# Mutating a nanobody against a DUF6455 protein

The target is a DUF6455 domain-containing protein from Alphaproteobacteria.

Target sequence: MRWIDRLNERAELMGRMMETIGALNAAPHGMLAASELRLAAHRCLNCRQAEECLSWLDTHAGGADAAPDLCPNAALFADWKTRL

Starting nanobody, numbered sequentially along the chain: QVQLQESGGGLVQAGGSLRLSCAASGSIYDDDAIGWYRQAPGKQRELVAVIYGGRTDYADSVKGRFTISRDNAKNTVYLQMDSLRPEDTAVYYCNARSLGFAFKQYWGQGTQVTVSS

The two are predicted to dock like this:
């Protein structure tokens, strides 16, 4: 898999995760938010559980309160939601 | 947030060379992906080349002929196109994917490259 293909795949998975768990609208804004989002993006790019992530997302299309434990960004996304 | 401006397109004879430039402004970093896509009339937009974190990827059709490079001091990405062929004729678009904005894509307006036989 080319690096661009991995990048595109992980962009899709991270976006779907944030939407599914209600973190998309909770994502912070401004310069501090960009550094947290960059960290989240790198965690997702380095994640070895993309297949399990996709499967979980497919079975939770109606939504979920939190990301699964397999997600390396679960704690970060939960924290964002507490800031609303 | 990120703005992209292409330049360097034009008309060139087959076998010739062109260098495209993409000037990026706004919050763009070395680990963001910046690259080139092209779209010929009646065809879908396709990847040409991308640079990301010091890595490069090329479409098979341009390997060995095109070279992508980045000047971080100028926030500019270049596409050196050598041994041009008529099938390289297309509008070339600069694209960026920003990790700091959840992989959001940004597109330039495009620059026309025409390779005559």
């Amino acid at each position: 898999m080319r690096w661009i293909d991995r990048l595109n795949e992980r962009a899709e998975l991270m976006g779907r995760m944030m939407e599914t768990i209600g973190a998309l609208n909770a994502a912070p804004h401004g310069m501090l938010a960009a550094s947290e989002l960059r960290l989240a993006a790198h965690r997702c790019l380095n994640c070895r559980q993309a297949e399990e992530c996709l499967s979980w997302l497919d079975t939770h299309a109606g939504g979920a309160d939190a990301a699964p434990d397999l997600c390396p960004n679960a704690a970060l996304f939960a924290d964002w939601k507490t800031r609303l | 947030q990120v703005q992209l401006q292409e330049s360097g397109g034009g008309l060139v004879q087959a076998g010739g060379s062109l260098r495209l430039s993409c000037a990026a402004s706004g919050s763009i970093y070395d680990d963001d992906a910046i690259g080139w896509y092209r779209q010929a009339p009646g065809k879908q937009r396709e990847l040409v080349a991308v640079i990301y974190g010091g890595r490069t990827d090329y479409a098979d059709s341009v390997k060995g002929r095109f070279t992508i490079s980045r000047d971080n001091a100028k926030n500019t990405v270049y596409l050196q196109m050598d041994s041009l062929r008529p099938e390289d004729t297309a509008v070339y678009y600069c694209n960026a994917r920003s990790l700091g904005f959840a992989f959001k894509q940004y597109w330039g307006q495009g620059t026309q490259v025409t390779v005559s036989s």

Nothing here is measured in a lab: every structure and every outcome is a computed prediction.

## D31E/G100V

In the binder's CDR1, D31 forms a salt bridge with target R38 and a hydrogen bond with target H42. G100, in CDR3, grazes target A34, L37 and R38. Is D31E/G100V predicted to be a stronger binder than the starting design?

No, far weaker, so the starting design remains the current lead. The variant cannot be placed reliably on the target, and neither mutation can be blamed alone.

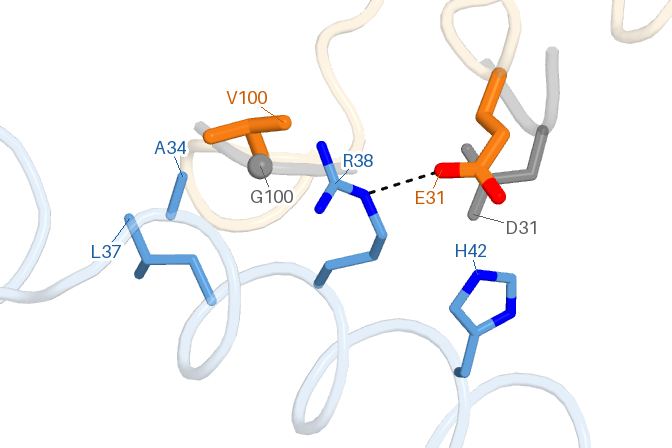
D31E/G100V beside target A34, L37, R38 and H42, with old side chains gray, new ones orange and target residues blue. Only one of the repeated predictions is pictured each time, with dashes for its possible hydrogen bonds; the text counts only contacts that most of the models share.

## R55M/R97H

Binder R55, in CDR2, rests against target W3, while R97, in CDR3, contacts target L7 and hydrogen-bonds to target N8. Can R55M/R97H out-bind the current lead in the model?

No, it falls short. Both new residues keep those contacts, but binder D57 loses its hydrogen bonds to the backbone of target W3 and I4, suggesting a shift in how CDR2 sits.

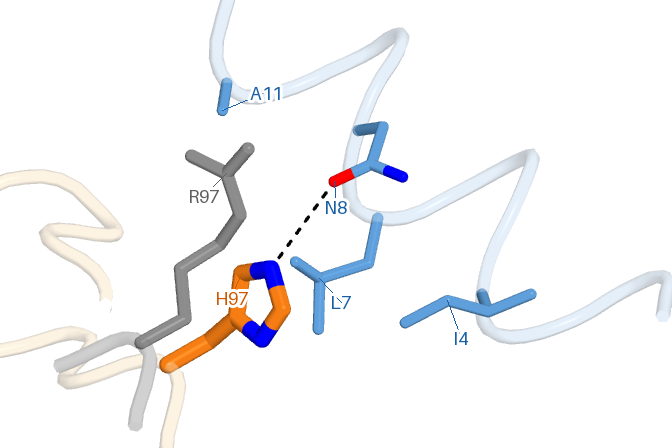
R97H with target I4, L7, N8 and A11.

## D57R

Binder D57, in CDR2, lies against target R2 and hydrogen-bonds to the backbone of target W3 and I4. If the budget covers only variants expected to improve binding, does D57R qualify?

It doesn't; predicted binding is about flat, and D57 stays. Arginine gives up the hydrogen bonds and brings positive charge near target R2, but it packs against target R2, W3 and I4. Binder V50 also reaches target W3, and binder F103 reaches target R10. Gains and losses may cancel.

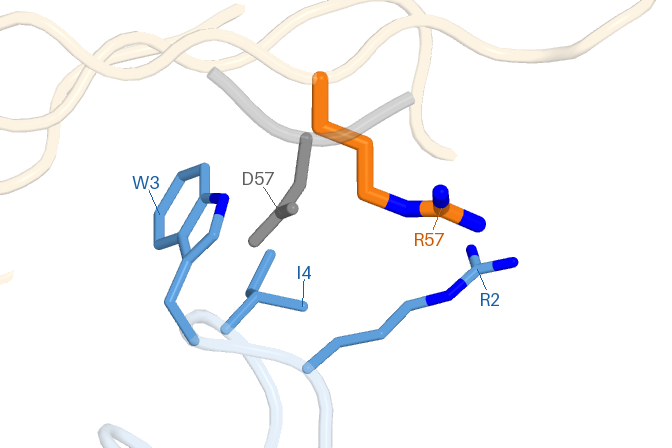
D57R with target R2, W3 and I4.

## D57Y/L99Y

Tyrosine replaces both binder D57, beside target R2, W3 and I4, and the CDR3 residue L99, which nestles against target R38, A41 and H42. Is D57Y/L99Y a stronger predicted binder than the current lead?

No, much weaker, with no dependable binding geometry. The ring may be too bulky for the leucine's space, although the two mutations cannot be separated here.

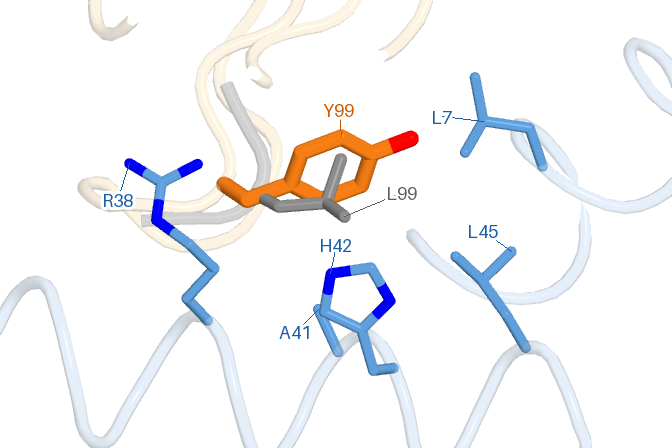
L99Y among target L7, R38, A41, H42 and L45.

## L99W

Here only binder L99 changes, putting tryptophan where leucine meets target R38, A41 and H42. Can L99W be expected to out-bind the current lead?

No, it falls far short, and no convincing complex emerges. Together with the tyrosine variant, this suggests that the target helix accommodates a branched aliphatic side chain here more readily than a large, rigid ring.

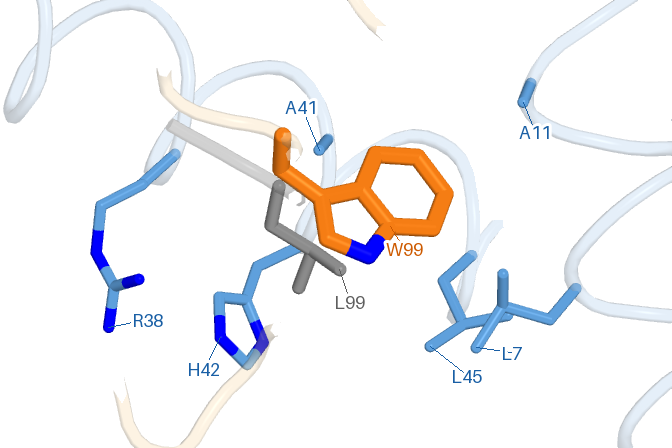
L99W among target L7, A11, R38, A41, H42 and L45.

## Y52R

Binder Y52, in CDR2, leans on target L7. With funds only for predicted improvements, does Y52R qualify?

It qualifies; predicted binding goes up, and this variant becomes the current lead. R52 touches both W3 and L7 of the target, and binder V50 gains contact with target W3. Binder D57 trades its backbone hydrogen bonds for a salt bridge to target R2. Arginine's long chain and flat, charged tip can lie well against tryptophan, which may explain the gain.

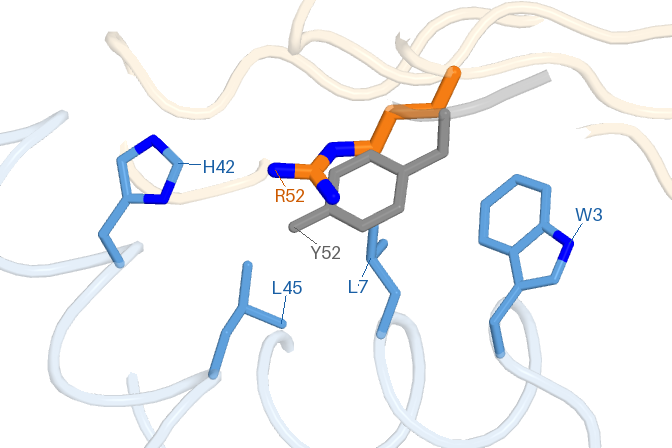
Y52R with target W3, L7, H42 and L45.

## A102S

Binder A102, in CDR3, only brushes target M14, M18 and L37. Is A102S modelled as a stronger binder than the current lead?

No, weaker. Serine makes the same faint contacts, so these do not explain the loss. One possibility is that its hydroxyl sheds water without finding a good partner among these hydrophobic side chains.

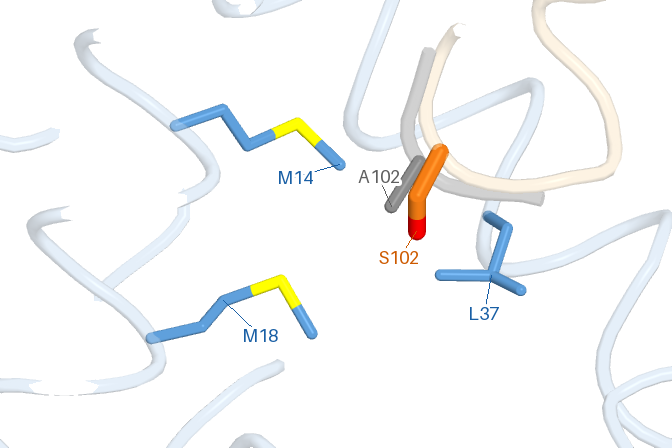
A102S near target M14, M18 and L37.

## A33V/R97M

Binder A33, in CDR1, scarcely reaches target L7, and binder R97 hydrogen-bonds to target N8. Can A33V/R97M out-bind the current lead in the prediction?

Yes, it can, and both mutations are carried forward. V33 packs against target I4 and L7, and M97 also meets target L7. Added hydrophobic contact seems to outweigh losing both the hydrogen bond and the salt bridge from binder D57 to target R2. The credit belongs to the pair.

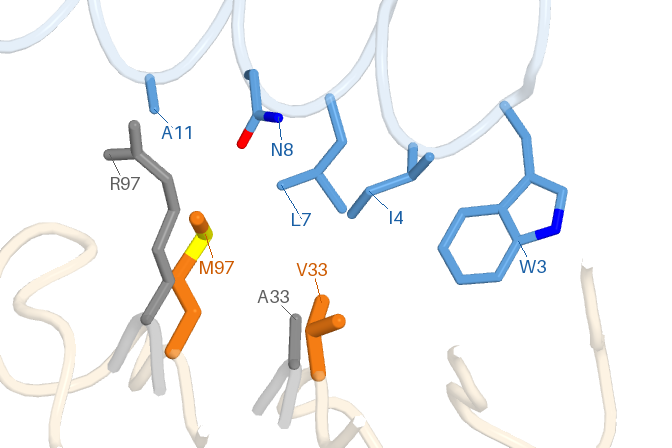
A33V/R97M with target W3, I4, L7, N8 and A11.

## R55H/G100L

Binder R55 sits against target W3, while binder G100 skims target A34, L37 and R38. Is R55H/G100L computed to bind more strongly than the current lead?

No, far more weakly, and its placement is uncertain. As with valine earlier, a side chain at position 100 may crowd the target or distort the loop, but R55H could contribute too.

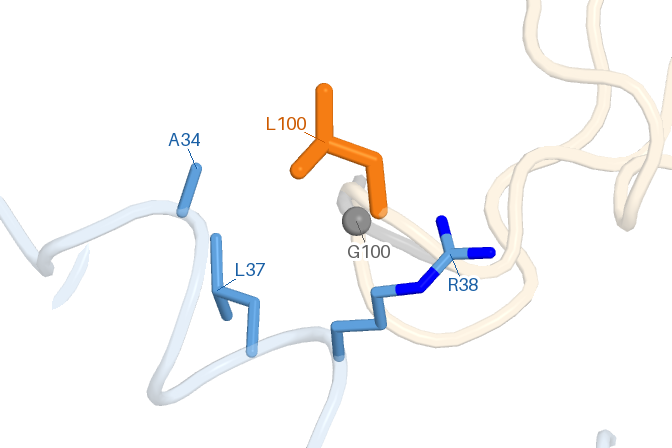
G100L beside target A34, L37 and R38.

## G100F

This time binder G100, in light contact with target A34, L37 and R38, changes alone. Can G100F out-bind the current lead in the model?

No, it falls far short. The ring does pack against target A34 and R38, but target R38 loses its salt bridge to binder D32 and its contact with binder L99. The added bulk apparently displaces interactions worth more than those it creates.

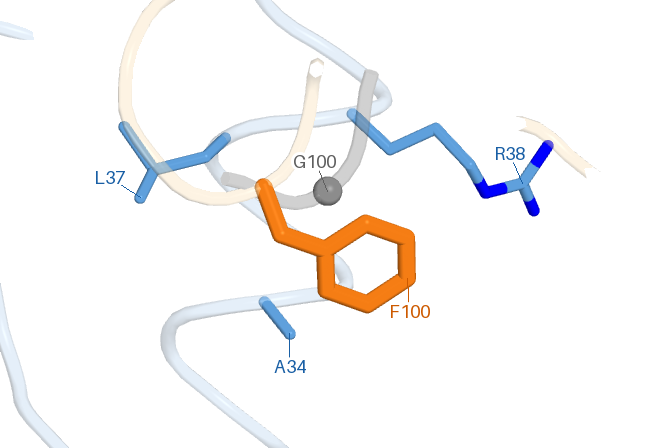
G100F beside target A34, L37 and R38.

## F103M

Binder F103, in CDR3, fills a hydrophobic patch formed by target L7, A11, M14, A41 and L45. On a budget reserved for better predicted binders, does F103M qualify?

It doesn't; computed binding goes down. Methionine loses target L7 while keeping the other contacts. It is hydrophobic too, but its slim, flexible chain probably fills the space less completely than the ring.

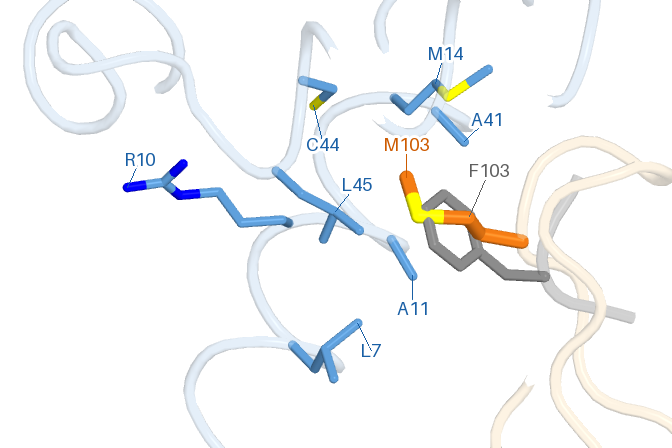
F103M among target L7, A11, M14, A41 and L45.

## D32N

Binder D32, in CDR1, forms a salt bridge with target R38. Is D32N predicted to be a stronger binder than the current lead?

No, far weaker, with no trustworthy bound arrangement. Asparagine has nearly the shape of aspartate but is neutral, so the negative charge facing target R38 is probably what matters.

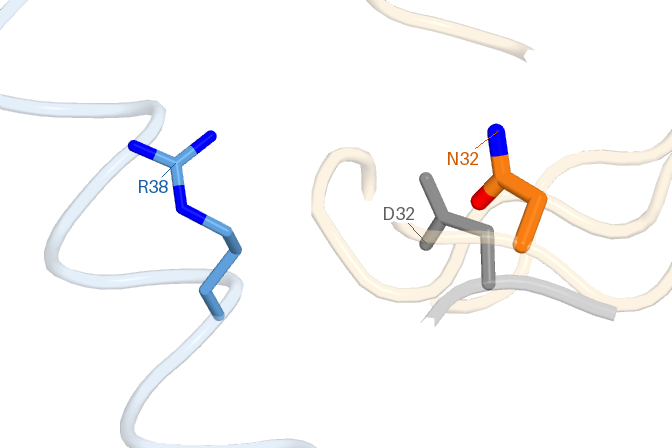
D32N with target R38.

## R52G/G100S

In the current lead, R52 rests on target W3, and G100 just reaches target A34, L37 and R38. Can R52G/G100S be expected to out-bind it?

No, it falls short. S100 touches and hydrogen-bonds to target R38, but G52 retains little contact with target W3, and binder F103 loses target L7. The new hydrogen bond seems not to repay the lost packing, though each mutation's share is unknown.

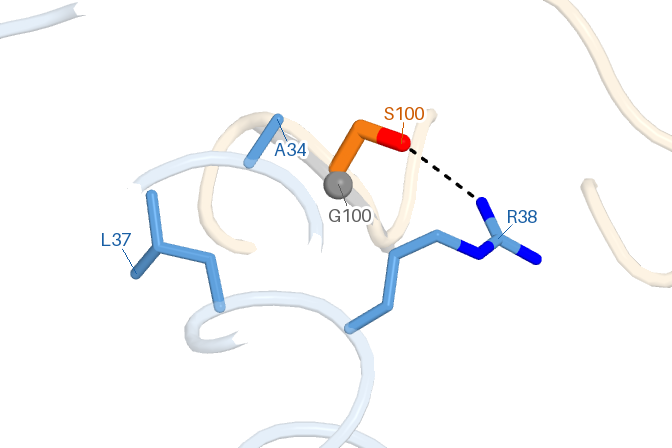
G100S beside target A34, L37 and R38.

## Y29D

Binder Y29, in CDR1, lies against target R38. If only a predicted gain justifies the expense, does Y29D qualify?

It doesn't; modelled binding is essentially flat, and the current lead stands. Aspartate still touches target R38 but forms no salt bridge, while binder D31 stops packing against target H42. With binder D31 and D32 already nearby, another acid may have little to add.

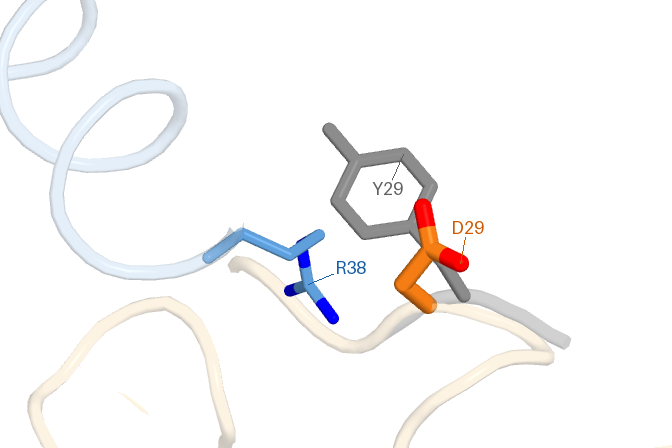
Y29D with target R38.

## R52Y/T56I

Both of these CDR2 residues meet target W3, R52 by packing and T56 through a backbone hydrogen bond. Is R52Y/T56I a stronger predicted binder than the current lead?

No, much weaker. Y52 contacts target W3, H42 and L45 and hydrogen-bonds to that histidine, but I56 makes no lasting contact, and binder F103 loses target L7. The restored tyrosine has different partners than it has in the starting design, so the pair may seat the binder differently.

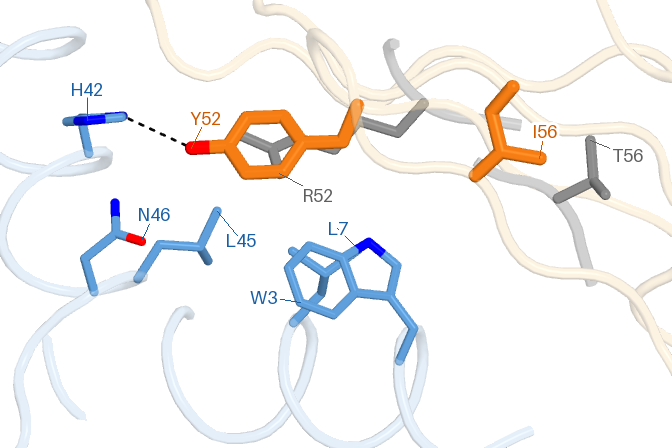
R52Y/T56I with target W3, L7, H42 and L45.

## Y29S/F101E

Binder Y29 packs against target R38, and F101, in CDR3, grazes target A34 and L37. Can Y29S/F101E out-bind the current lead in the model?

Yes, it can, and it becomes the current lead. The contacts do not explain why: S29 only brushes target R38, E101 only brushes target L37, and binder L99 loses target H42. Polar residues may suit these rim positions, but neither mutation is tested alone.

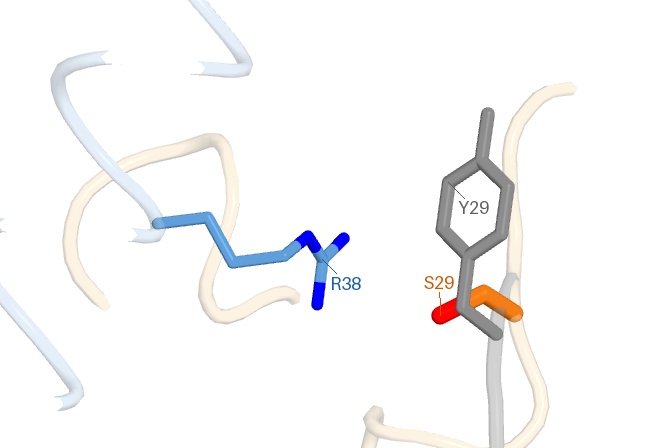
Y29S with target R38.

## S29R/A102S

Binder S29 makes slight contact with target R38, as binder A102 does with target M14, M18 and L37. With money only for expected improvements, does S29R/A102S qualify?

It doesn't; predicted binding drops sharply, leaving no reliable complex to inspect. The earlier loss with A102S makes that mutation a suspect, though this pair cannot settle the matter.

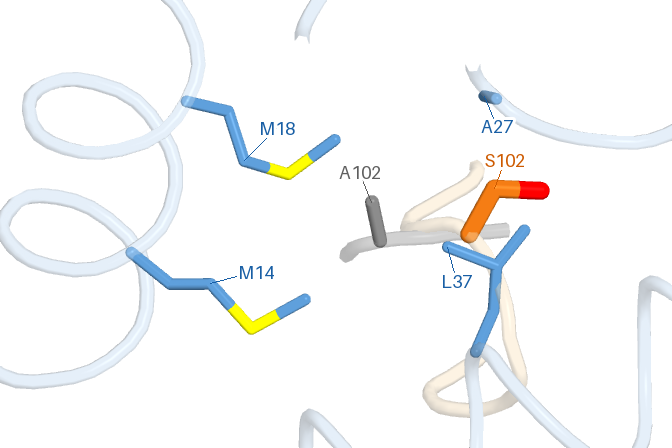
A102S overlaid on the earlier design's pose, with target M14, M18, A27 and L37.

## A102S in the current lead

Binder A102 still skirts target M14, M18 and L37, but the binder has gained A33V/R97M and Y29S/F101E since serine was first tried here. Is A102S alone now predicted to be stronger than the current lead?

No, far weaker, and the variant has no well-defined position on the target. Serine is thus enough for a large loss without S29R, again suggesting that a hydroxyl suits these nonpolar surroundings poorly.

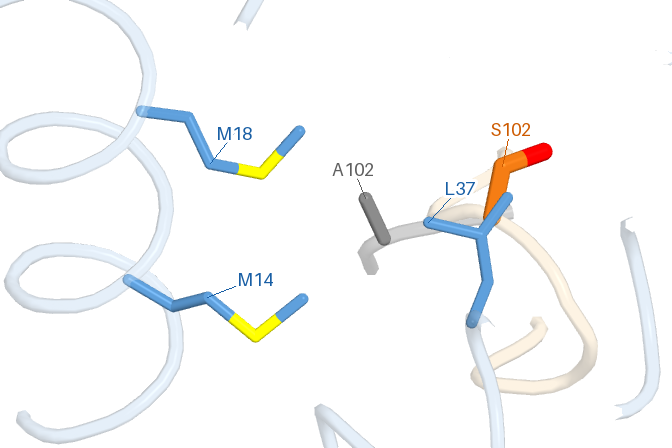
A102S overlaid on the earlier design's pose, with target M14, M18 and L37.

## S29R

Binder S29, at the fringe of target R38, now changes by itself. Can S29R be expected to out-bind the current lead?

No, it roughly ties, so S29 stays. Arginine packs against target R38, and binder L99 regains target H42. Repulsion between the two arginines may offset those contacts.

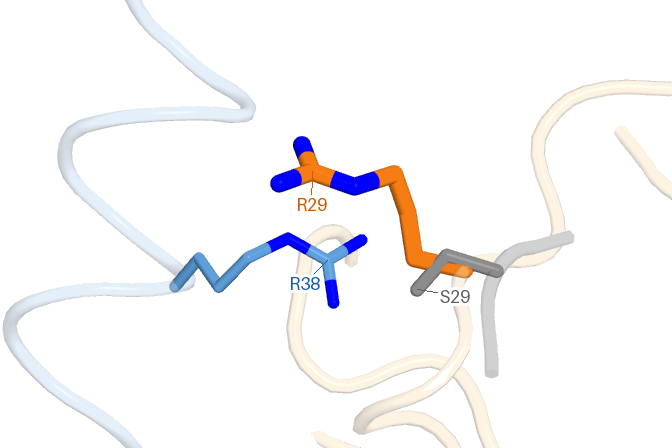
S29R with target R38.

## What this target wants from a binder

The best design carries Y29S/A33V/Y52R/R97M/F101E. It has a confidently modelled interface and is predicted to bind far better than the starting nanobody.

Final sequence: QVQLQESGGGLVQAGGSLRLSCAASGSISDDDVIGWYRQAPGKQRELVAVIRGGRTDYADSVKGRFTISRDNAKNTVYLQMDSLRPEDTAVYYCNAMSLGEAFKQYWGQGTQVTVSS

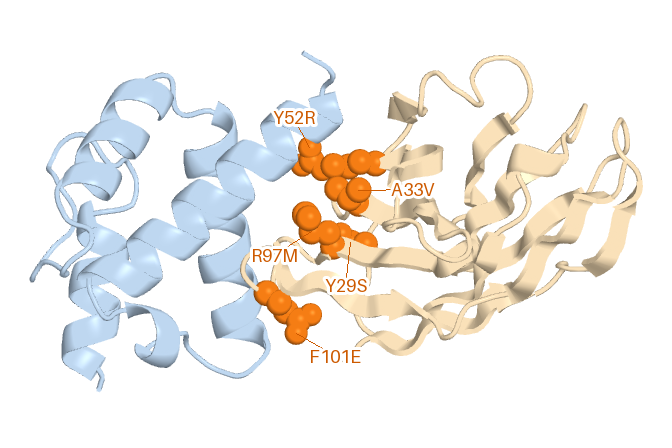
The final complex, with the target pale blue, the binder pale orange and side chains that differ from the start as orange spheres.

Around target R38, the predictions favor negative charge at binder positions 31 and 32. Both aspartates form salt bridges to it, and binder D31 also hydrogen-bonds to target H42. The evidence is clearest for D32, where even asparagine is very costly. Nearby position 29 tolerates either charge.

On the hydrophobic faces of the target helices, the predictions favor nonpolar side chains of fitting size: an aromatic ring at binder position 103, leucine at 99, and the V33/M97 pair against target L7. Beside target W3, they prefer arginine to tyrosine at binder position 52, with V50, R55 and the backbone of T56 also in contact. Binder D57 and framework D60 form salt bridges with target R2 in the final model, although the tie with D57R suggests that an acid at 57 is optional.

The predictions argue against large rings at binder position 99 and serine in place of A102. They also favor keeping G100, since every variant that replaces it does worse, although only phenylalanine is tested alone. Extra contact appears to be a poor trade when it disturbs the salt bridges to target R38 or the fit of binder F103.